# Mutations in a minibinder against a glyoxalase-like domain-containing protein

The target was a glyoxalase-like domain-containing protein from Actinomycetota.

Target sequence: MGFQVTIDVADPHAQARFWAAALGYDIEDHSNAIREILDQGFVSEDDVVDIDGRLHWRVAAAIRHPDDTDRNPLDDPAPRRLLFWQVSEAKRSKNRIHLDLNVGPDRLDDEVARLTALGATELYRVDEPHSNHVTLADPEGNEFCIQ

Starting binder sequence: RVTLEDLLSSLEKLFDKNPDFFSNMSDDELTDFAETLTFFHFASDSSEERNKKAREILDALKEFKKQQ

In silico complex, binder last:
């Protein structure tokens, strides 16, 4: 049994950019397929967006671990992948699930600086003899921890 | 709402009108096309049902390519 994480977001492409940079994952690029699907009339122009000369679906984006790019997607239980779906409902309360990113204790301050430069917000820190982590929010306010 | 049968029919018509459309696509490009088309049209399906439909589309595209 495998699993994949799906995150409901307001802006799937902005979220994919943030999390790809944060995790060192690749943004999935289906531009050639989407262009042929569009040109042959299977979808409308309203279903696609152009980002830096590449076509994407307007309402969804995905990122995957770079080592997973050679797998046949039709044969797979889930690769290491995050899927971002556009929703109209805004976040109103603390999330009940969050990611913990393992960066190592010597890297915490450098990673906080890097992630906040990417658009995260530092929320608070815990610095105890047996627990050393920082809680941040992503650009849409989704909480996550580095440790 | 588009069905799998509608998509397969449309792809057969595309092949009949322009057989060269698929002839220059590698197996990886055909797989990406089938998966990408299925993701868009059947986004509310389970992953299992989408993969089954993408497999049917891919098999049809490979069959069209063999007929060239």
């Amino acid at each position: 049994m495998g699993f994949q994480v799906t995150i409901d977001v307001a802006d799937p492409h902005a979220q994919a950019r943030f999390w790809a940079a944060a995790l060192g994952y690749d943004i999935e690029d289906h531009s050639n397929a989407i262009r042929e699907i569009l040109d042959q009339g299977f979808v409308s122009e309203d279903d696609v967006v152009d980002i830096d000369g590449r076509l994407h679906w307007r309402v969804a984006a995905a990122i995957r671990h770079p080592d997973d790019t050679d797998r046949n997607p039709l044969d797979d239980p889930a690769p290491r992948r995050l899927l971002f779906w556009q929703v109209s409902e805004a976040k109103r309360s603390k999330n009940r699930i969050h990611l913990d990113l393992n960066v190592g204790p010597d890297r915490l301050d450098d990673e906080v600086a890097r992630l906040t430069a990417l658009g995260a917000t530092e929320l608070y820190r815990v610095d105890e003899p047996h627990s050393n982590h920082v809680t941040l929010a992503d650009p849409e306010g989704n909480e996550f921890c580095i440790q | 709402r588009v069905t799998l049968e509608d998509l397969l029919s449309s792809l057969e018509k595309l092949f009949d009108k322009n057989p060269d459309f698929f002839s220059n696509m590698s197996d990886d490009e055909l797989t990406d096309f089938a998966e990408t088309l299925t993701f868009f049209h059947f986004a509310s399906d389970s992953s299992e049902e989408r993969n089954k439909k993408a497999r049917e589309i891919l098999d049809a595209l490979k069959e069209f390519k063999k007929q060239q």

None of these binders was made or assayed; all structures and binding effects are predictions.

## Contacts with the target's helix and the Leu74 loop

Binder Phe33, in helix 3, lay against Glu36 and Ile37 of a target helix. The mutation Phe33 to Asn was computed to be strongly unfavorable, and the starting design remained the parent sequence. The mutant had no reliable bound arrangement, probably because a small polar amide could not replace the ring against target Ile37.

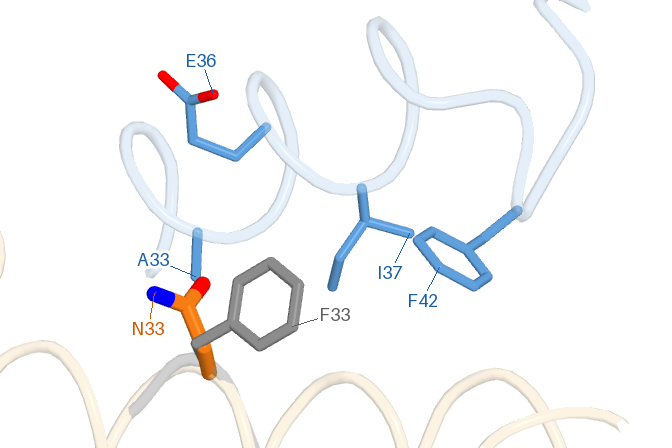
Phe33 to Asn overlaid on the parent's pose, with the old side chain gray, the new one orange, and target Ala33, Glu36, Ile37 and Phe42 blue. In every panel, a dashed line is a polar contact in that particular model; the discussion ignores those that don't recur across predictions.

Ala54 to Gly removed a methyl group in binder helix 4 that had rested on target Leu74. This mutation was expected to help, and the mutant became the parent sequence. Gly54 only grazed Leu74 and binder Arg55 lost its packing there, while binder Leu14 gained contact with target Phe42. The extra room may have let the binder settle differently.

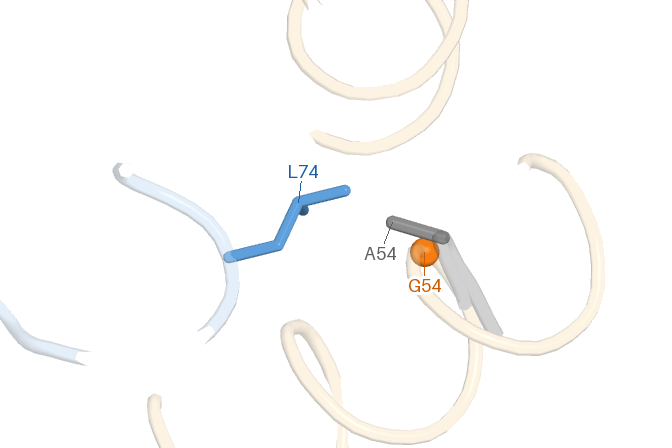
Ala54 to Gly beside target Leu74.

The next mutant combined Met25 to Arg, Leu37 to Ile and Gly54 to Glu. Met25, in a binder loop, had brushed target Glu36; Leu37, in helix 3, had pressed on target Ile37 and Phe42; and Gly54 had skimmed target Leu74. The set was expected to hurt greatly and was dropped. No dependable complex emerged. A charged side chain beside Leu74 or altered branching at binder position 37 could have contributed, but the effects were not separated.

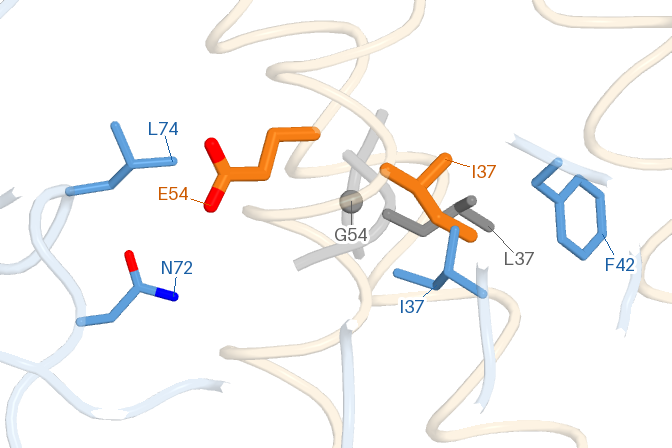
Binder Leu37 to Ile and Gly54 to Glu, with target Ile37, Phe42, Asn72 and Leu74.

## The hydrophobic surface around target Trp57

Phe39 to Ile, Phe40 to Asp and Leu58 to Met were made together. In binder helix 3, Phe39 had contacted target strand residues Trp57, Ala60, Leu83 and Trp85, and Phe40 had met target Val43, Asp47 and Trp57. Leu58, in helix 4, had touched target Leu74. The combination was computed to be highly unfavorable. The binder adopted another pose, in which Ile39 and Met58 made no lasting contact. Asp40 hydrogen-bonded to the backbone of target Ser44 but sat near target Asp47, so both lost packing and charge repulsion were plausible causes.

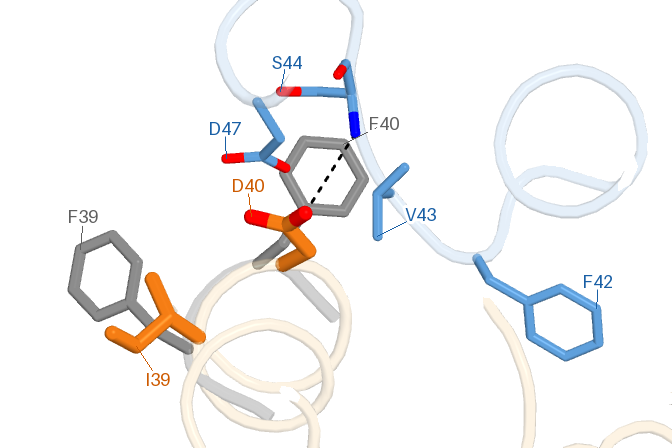
Phe40 to Asp and Phe39 to Ile near target Phe42, Val43, Ser44 and Asp47, with the parent overlaid on the new pose.

Phe40 to Leu, made alone, replaced the ring facing target Val43, Asp47 and Trp57 with an aliphatic group. It was expected to hurt severely. The binder could not be placed with confidence, suggesting that hydrophobicity alone was insufficient here and that shape mattered.

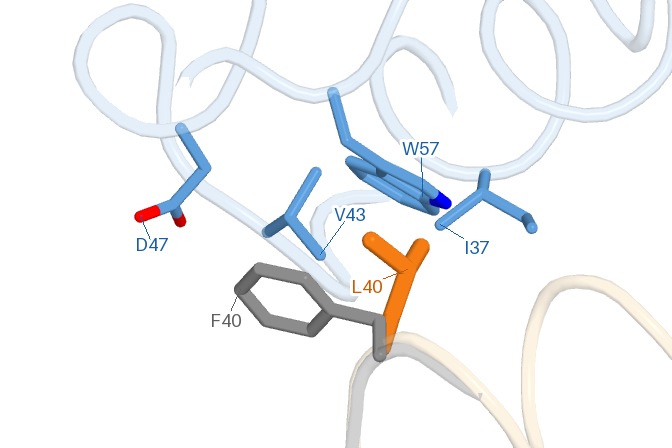
Phe40 to Leu superimposed on the parent's pose, with target Ile37, Val43, Asp47 and Trp57.

Another mutant carried Leu37 to Asn, Phe39 to Trp and His41 to Tyr, all in helix 3. Leu37 had covered target Ile37 and Phe42, Phe39 had sat on the target's strands, and His41 had hydrogen-bonded to the backbone of target Phe42. These mutations were computed to be very unfavorable, leaving the binding mode uncertain. Polarity in a hydrophobic contact, an oversized indole or loss of the hydrogen bond might each have played a part.

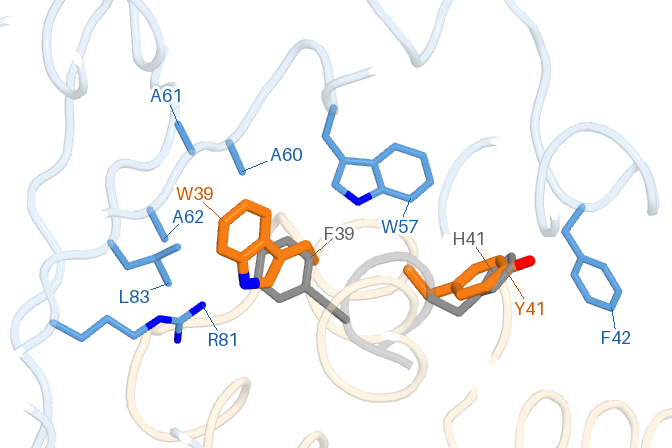
Phe39 to Trp and His41 to Tyr among target residues including Phe42, Trp57, Ala60 and Leu83.

## The target segment from His30 to Phe42

Phe33 to Arg placed a positive charge where the binder's ring had met target Glu36 and Ile37. The mutation was expected to hurt substantially, and no well-defined complex was obtained. Although arginine can pair with glutamate, that possibility apparently did not compensate for losing the nonpolar ring, in keeping with the asparagine mutant.

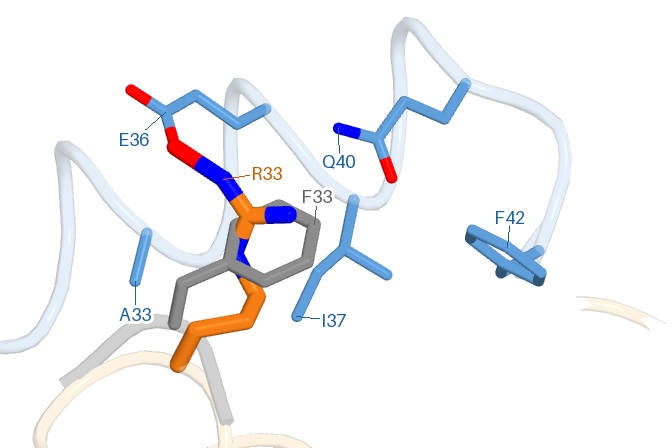
Phe33 to Arg with target Ala33, Glu36, Ile37, Gln40 and Phe42.

In binder helix 1, Leu11 leaned on target Phe42. Leu11 to Phe was computed to be unfavorable and was not kept. Phe11 still touched Phe42, and binder Thr31 gained packing against target Pro73, so the contacts did not explain the decline.

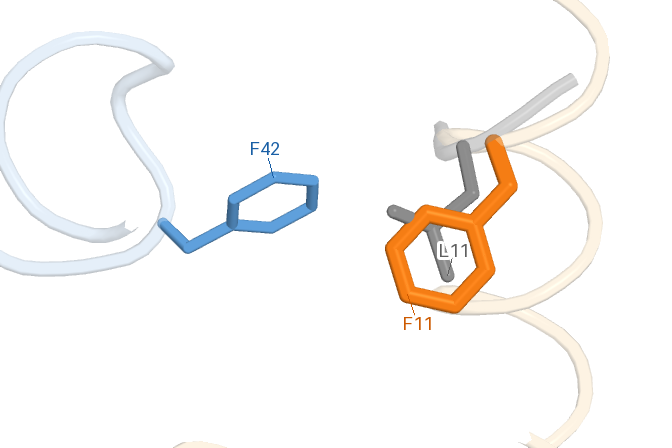
Leu11 to Phe next to target Phe42.

Asp32 to Ser altered the helix 3 residue that hydrogen-bonded to target His30. It was computed to be markedly unfavorable, with no trustworthy pose. The shorter, uncharged serine was probably a poorer partner for the histidine than the carboxylate had been.

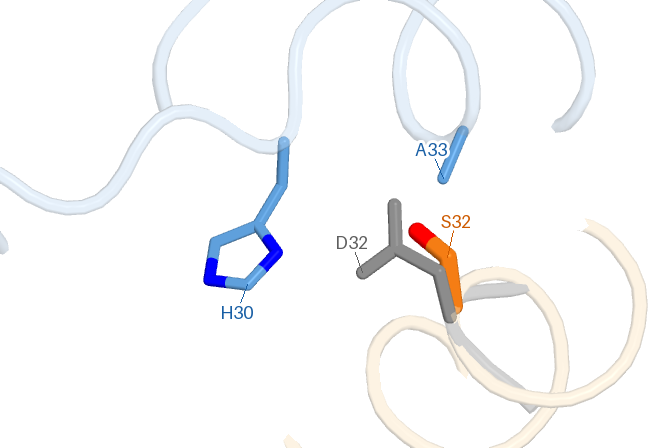
Asp32 to Ser overlaid on the parent's pose, with target His30 and Ala33.

Leu7 to Gly, Leu37 to Phe and Phe40 to Leu changed three hydrophobic contacts. Leu7, in binder helix 1, had touched target Phe42; Leu37 had touched target Ile37 and Phe42; and Phe40 had touched target Val43, Asp47 and Trp57. Together they were expected to hurt badly, and the binder's placement was unresolved. Phe40 to Leu had been very damaging alone, so little could be inferred about the other two.

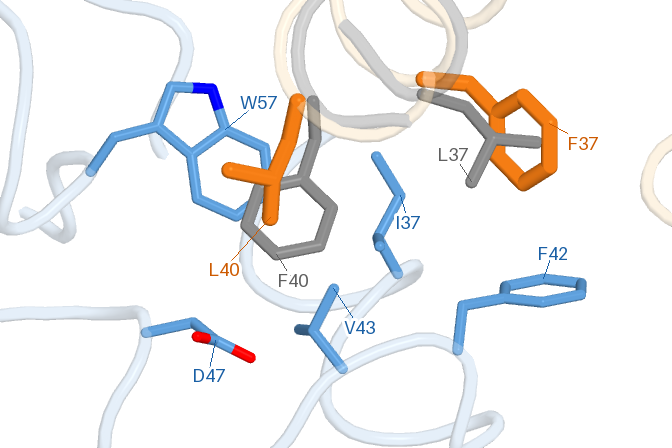
Phe40 to Leu and Leu37 to Phe, with target Ile37, Phe42, Val43, Asp47 and Trp57.

Asp32 to Glu lengthened the binder's hydrogen-bond partner for target His30 by one methylene. The effect was computed to be strongly unfavorable, and no convincing complex formed in the model. Taken with the serine mutant, this suggested that the site depended on a carboxylate at aspartate's particular reach.

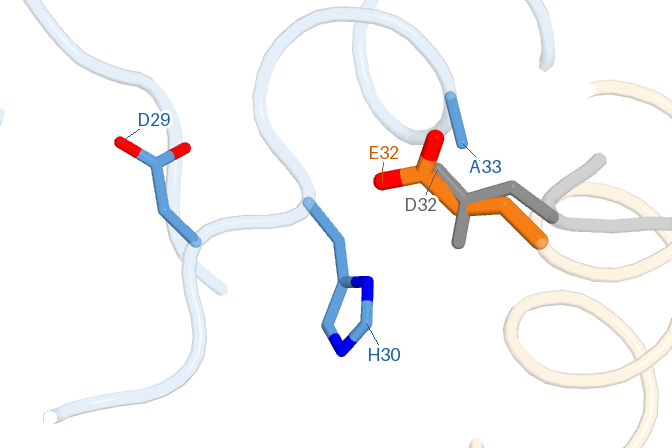
Asp32 to Glu near target Asp29, His30 and Ala33.

Glu35 to Ala was combined with Leu37 to Met and Leu58 to Met. Glu35, in binder helix 3, had lain along target Pro73 and Leu74, Leu37 against target Ile37 and Phe42, and Leu58 against target Leu74. The trio was expected to hurt considerably. Ala35 retained only Leu74, Met37 kept both partners, and Met58 scarcely reached Leu74. Thinner coverage of that target loop was a possible cause, though no single mutation could be blamed.

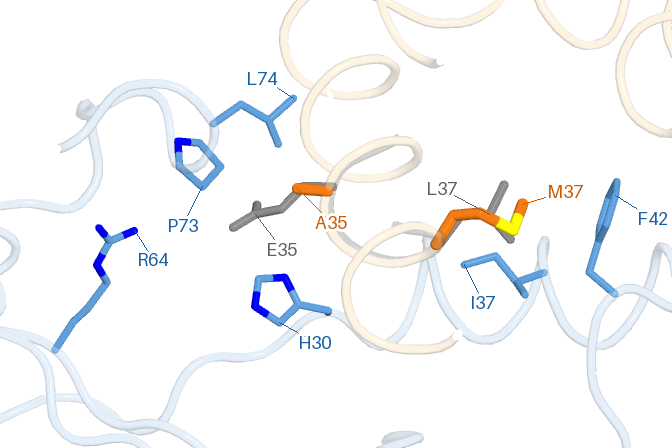
Glu35 to Ala and Leu37 to Met, with target His30, Ile37, Phe42, Arg64, Pro73 and Leu74.

Phe21, in binder helix 2, rested across target Glu36 and Gln40. Phe21 to Lys was computed to be highly unfavorable, and the bound position became uncertain. A flexible lysine, despite a charge complementary to Glu36, likely covered these side chains less well than a flat ring.

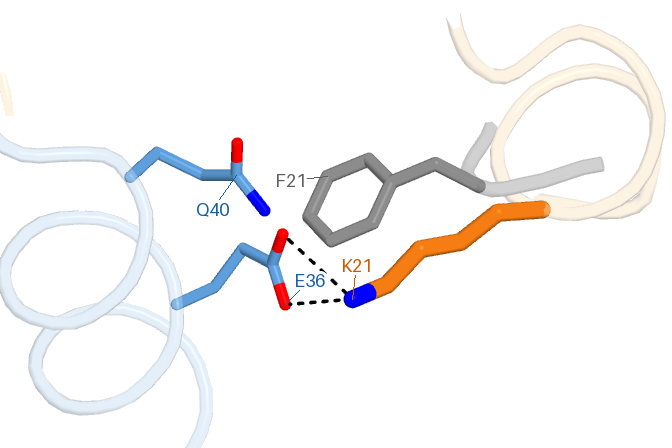
Phe21 to Lys facing target Glu36 and Gln40.

Phe33 to Pro, Glu35 to Phe and Thr36 to Gln were introduced together in helix 3. Phe33 had contacted target Glu36 and Ile37, and Glu35 had contacted target Pro73 and Leu74. Thr36 had nestled among target Ala33, Ile34, Ile37 and Trp57. The combination was expected to hurt greatly and yielded no reliable pose. Proline, which removed the ring and tends to break helices, was a plausible cause, although this mutant did not isolate it.

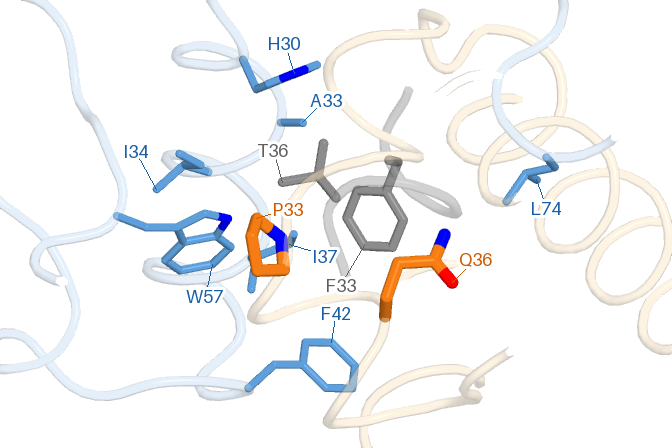
Thr36 to Gln and Phe33 to Pro superimposed on the parent's pose, with target residues including His30, Ala33, Ile37 and Trp57.

Thr36 to Gln was then made alone, at the binder position bordered by target Ala33, Ile34, Ile37 and Trp57. It was computed to be strongly favorable and joined Gly54 in the parent sequence. Gln36 hydrogen-bonded to target His30 and Trp57 and lay against His30 and Ala33. The longer side chain apparently reached polar ring atoms that threonine could not, outweighing the lost contact with both isoleucines. The preceding mutant's decline therefore probably involved its other mutations.

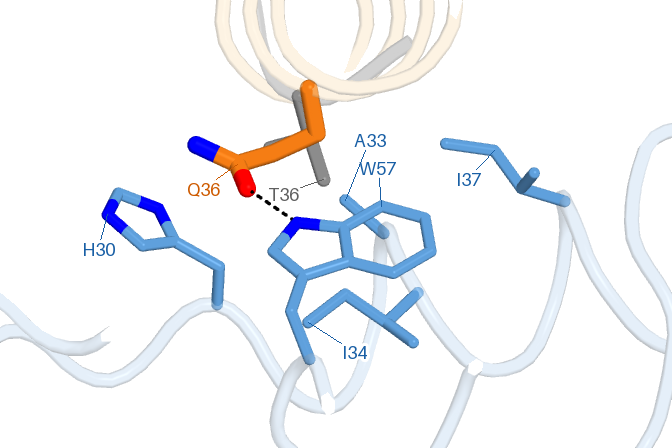
Thr36 to Gln amid target His30, Ala33, Ile34, Ile37 and Trp57.

Phe21 to His put a smaller, polar ring where the binder had covered target Glu36 and Gln40. It was expected to hurt relative to the new parent sequence and was set aside. His21 touched and hydrogen-bonded to Glu36 but no longer packed against Gln40. As with lysine, broad coverage seemed more valuable than a polar partner for Glu36.

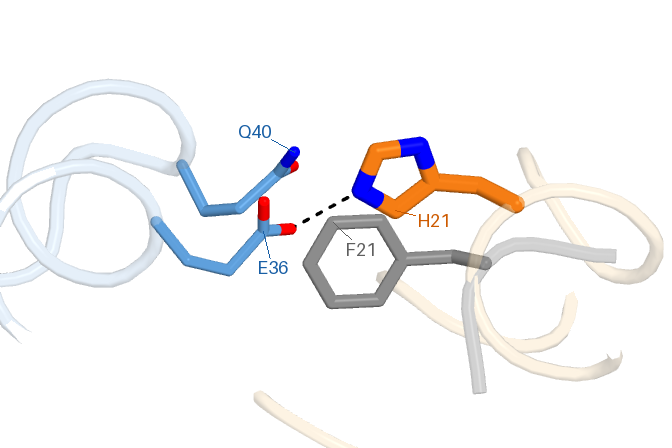
Phe21 to His with target Glu36 and Gln40.

## The flanks of the interface

The next mutant combined Val2 to Pro, Thr31 to Ile and Phe40 to Ile. Val2, in the binder's N-terminal loop, had no persistent target contact; Thr31, in helix 3, had grazed target Asn72 and Pro73; and Phe40 had met target Val43, Asp47 and Trp57. The set was computed to be favorable, and all three mutations entered the parent sequence. Pro2 remained without a stable contact, Ile31 packed against Asn72, and Ile40 kept Val43 and Trp57 while leaving Asp47. Added packing at position 31 or a better fit at position 40 might have contributed, but neither was isolated. The contacts did not explain why isoleucine was tolerated where leucine had not been, and the surrounding sequence also differed.

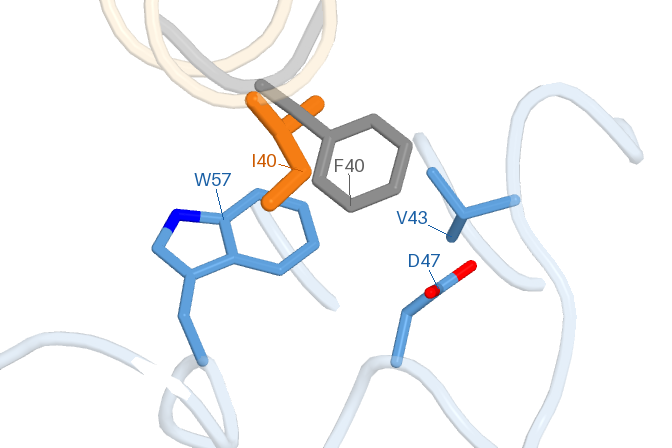
Phe40 to Ile beside target Val43, Asp47 and Trp57.

Ser47 to Arg changed a helix 4 residue that had no consistent contact with the target. It was computed to be roughly neutral, and the parent sequence was retained. Arg47 reached target Pro77, and binder Asn51 gained a hydrogen bond to the backbone of target Leu74. Repulsion between Arg47 and nearby target Arg81 may have offset these gains.

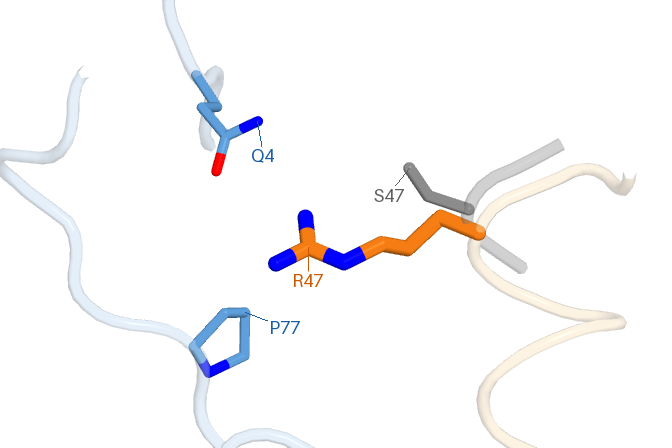
Ser47 to Arg with target Gln4 and Pro77.

## The interface as a whole

The best design carried Val2 to Pro, Thr31 to Ile, Thr36 to Gln, Phe40 to Ile and Ala54 to Gly. It was predicted to bind far better than the starting design, with a confidently modelled interface.

Final binder sequence: RPTLEDLLSSLEKLFDKNPDFFSNMSDDELIDFAEQLTFIHFASDSSEERNKKGREILDALKEFKKQQ

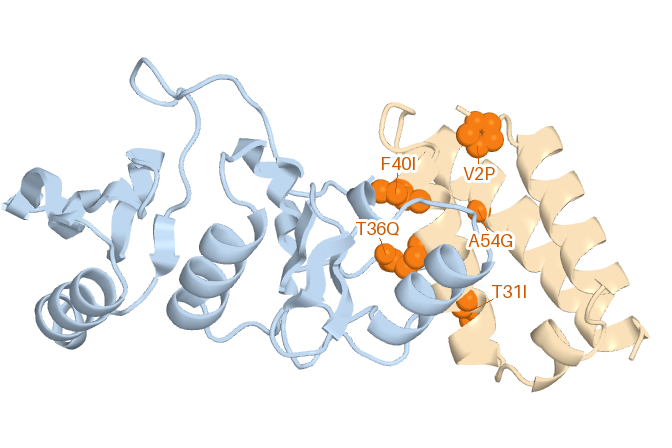
The whole final complex, with the target pale blue, the binder pale orange and the side chains that differ from the start as orange spheres.

The predictions favored an interface carried by binder helix 3, with precisely placed polar groups. Asp32 hydrogen-bonded to target His30, and Gln36, the largest isolated gain, bonded to both His30 and Trp57. Phenylalanine was preferred at binder positions 21 and 33, against the target's helix, and glycine was preferred to alanine at position 54.

The favored design also kept Leu7, Leu11 and Leu37 around target Phe42, His41 bonded to that residue's backbone, and Phe39 on the target's strands. Binder Glu35 and Leu58 covered target Leu74, and binder Arg55 formed a salt bridge with target Asp75. Apart from Leu11, these were changed only in combination or not at all, so their individual requirements remained uncertain. Position 40 suited a hydrophobic side chain against target Val43 and Trp57, either phenylalanine or, in the final sequence context, isoleucine.

The predictions argued against polar or charged replacements at binder positions 21 and 33, serine or glutamate at 32, phenylalanine at 11 and leucine at 40. More tentatively, they disfavored proline within helix 3 and like charges beside target Asp47 or Arg81.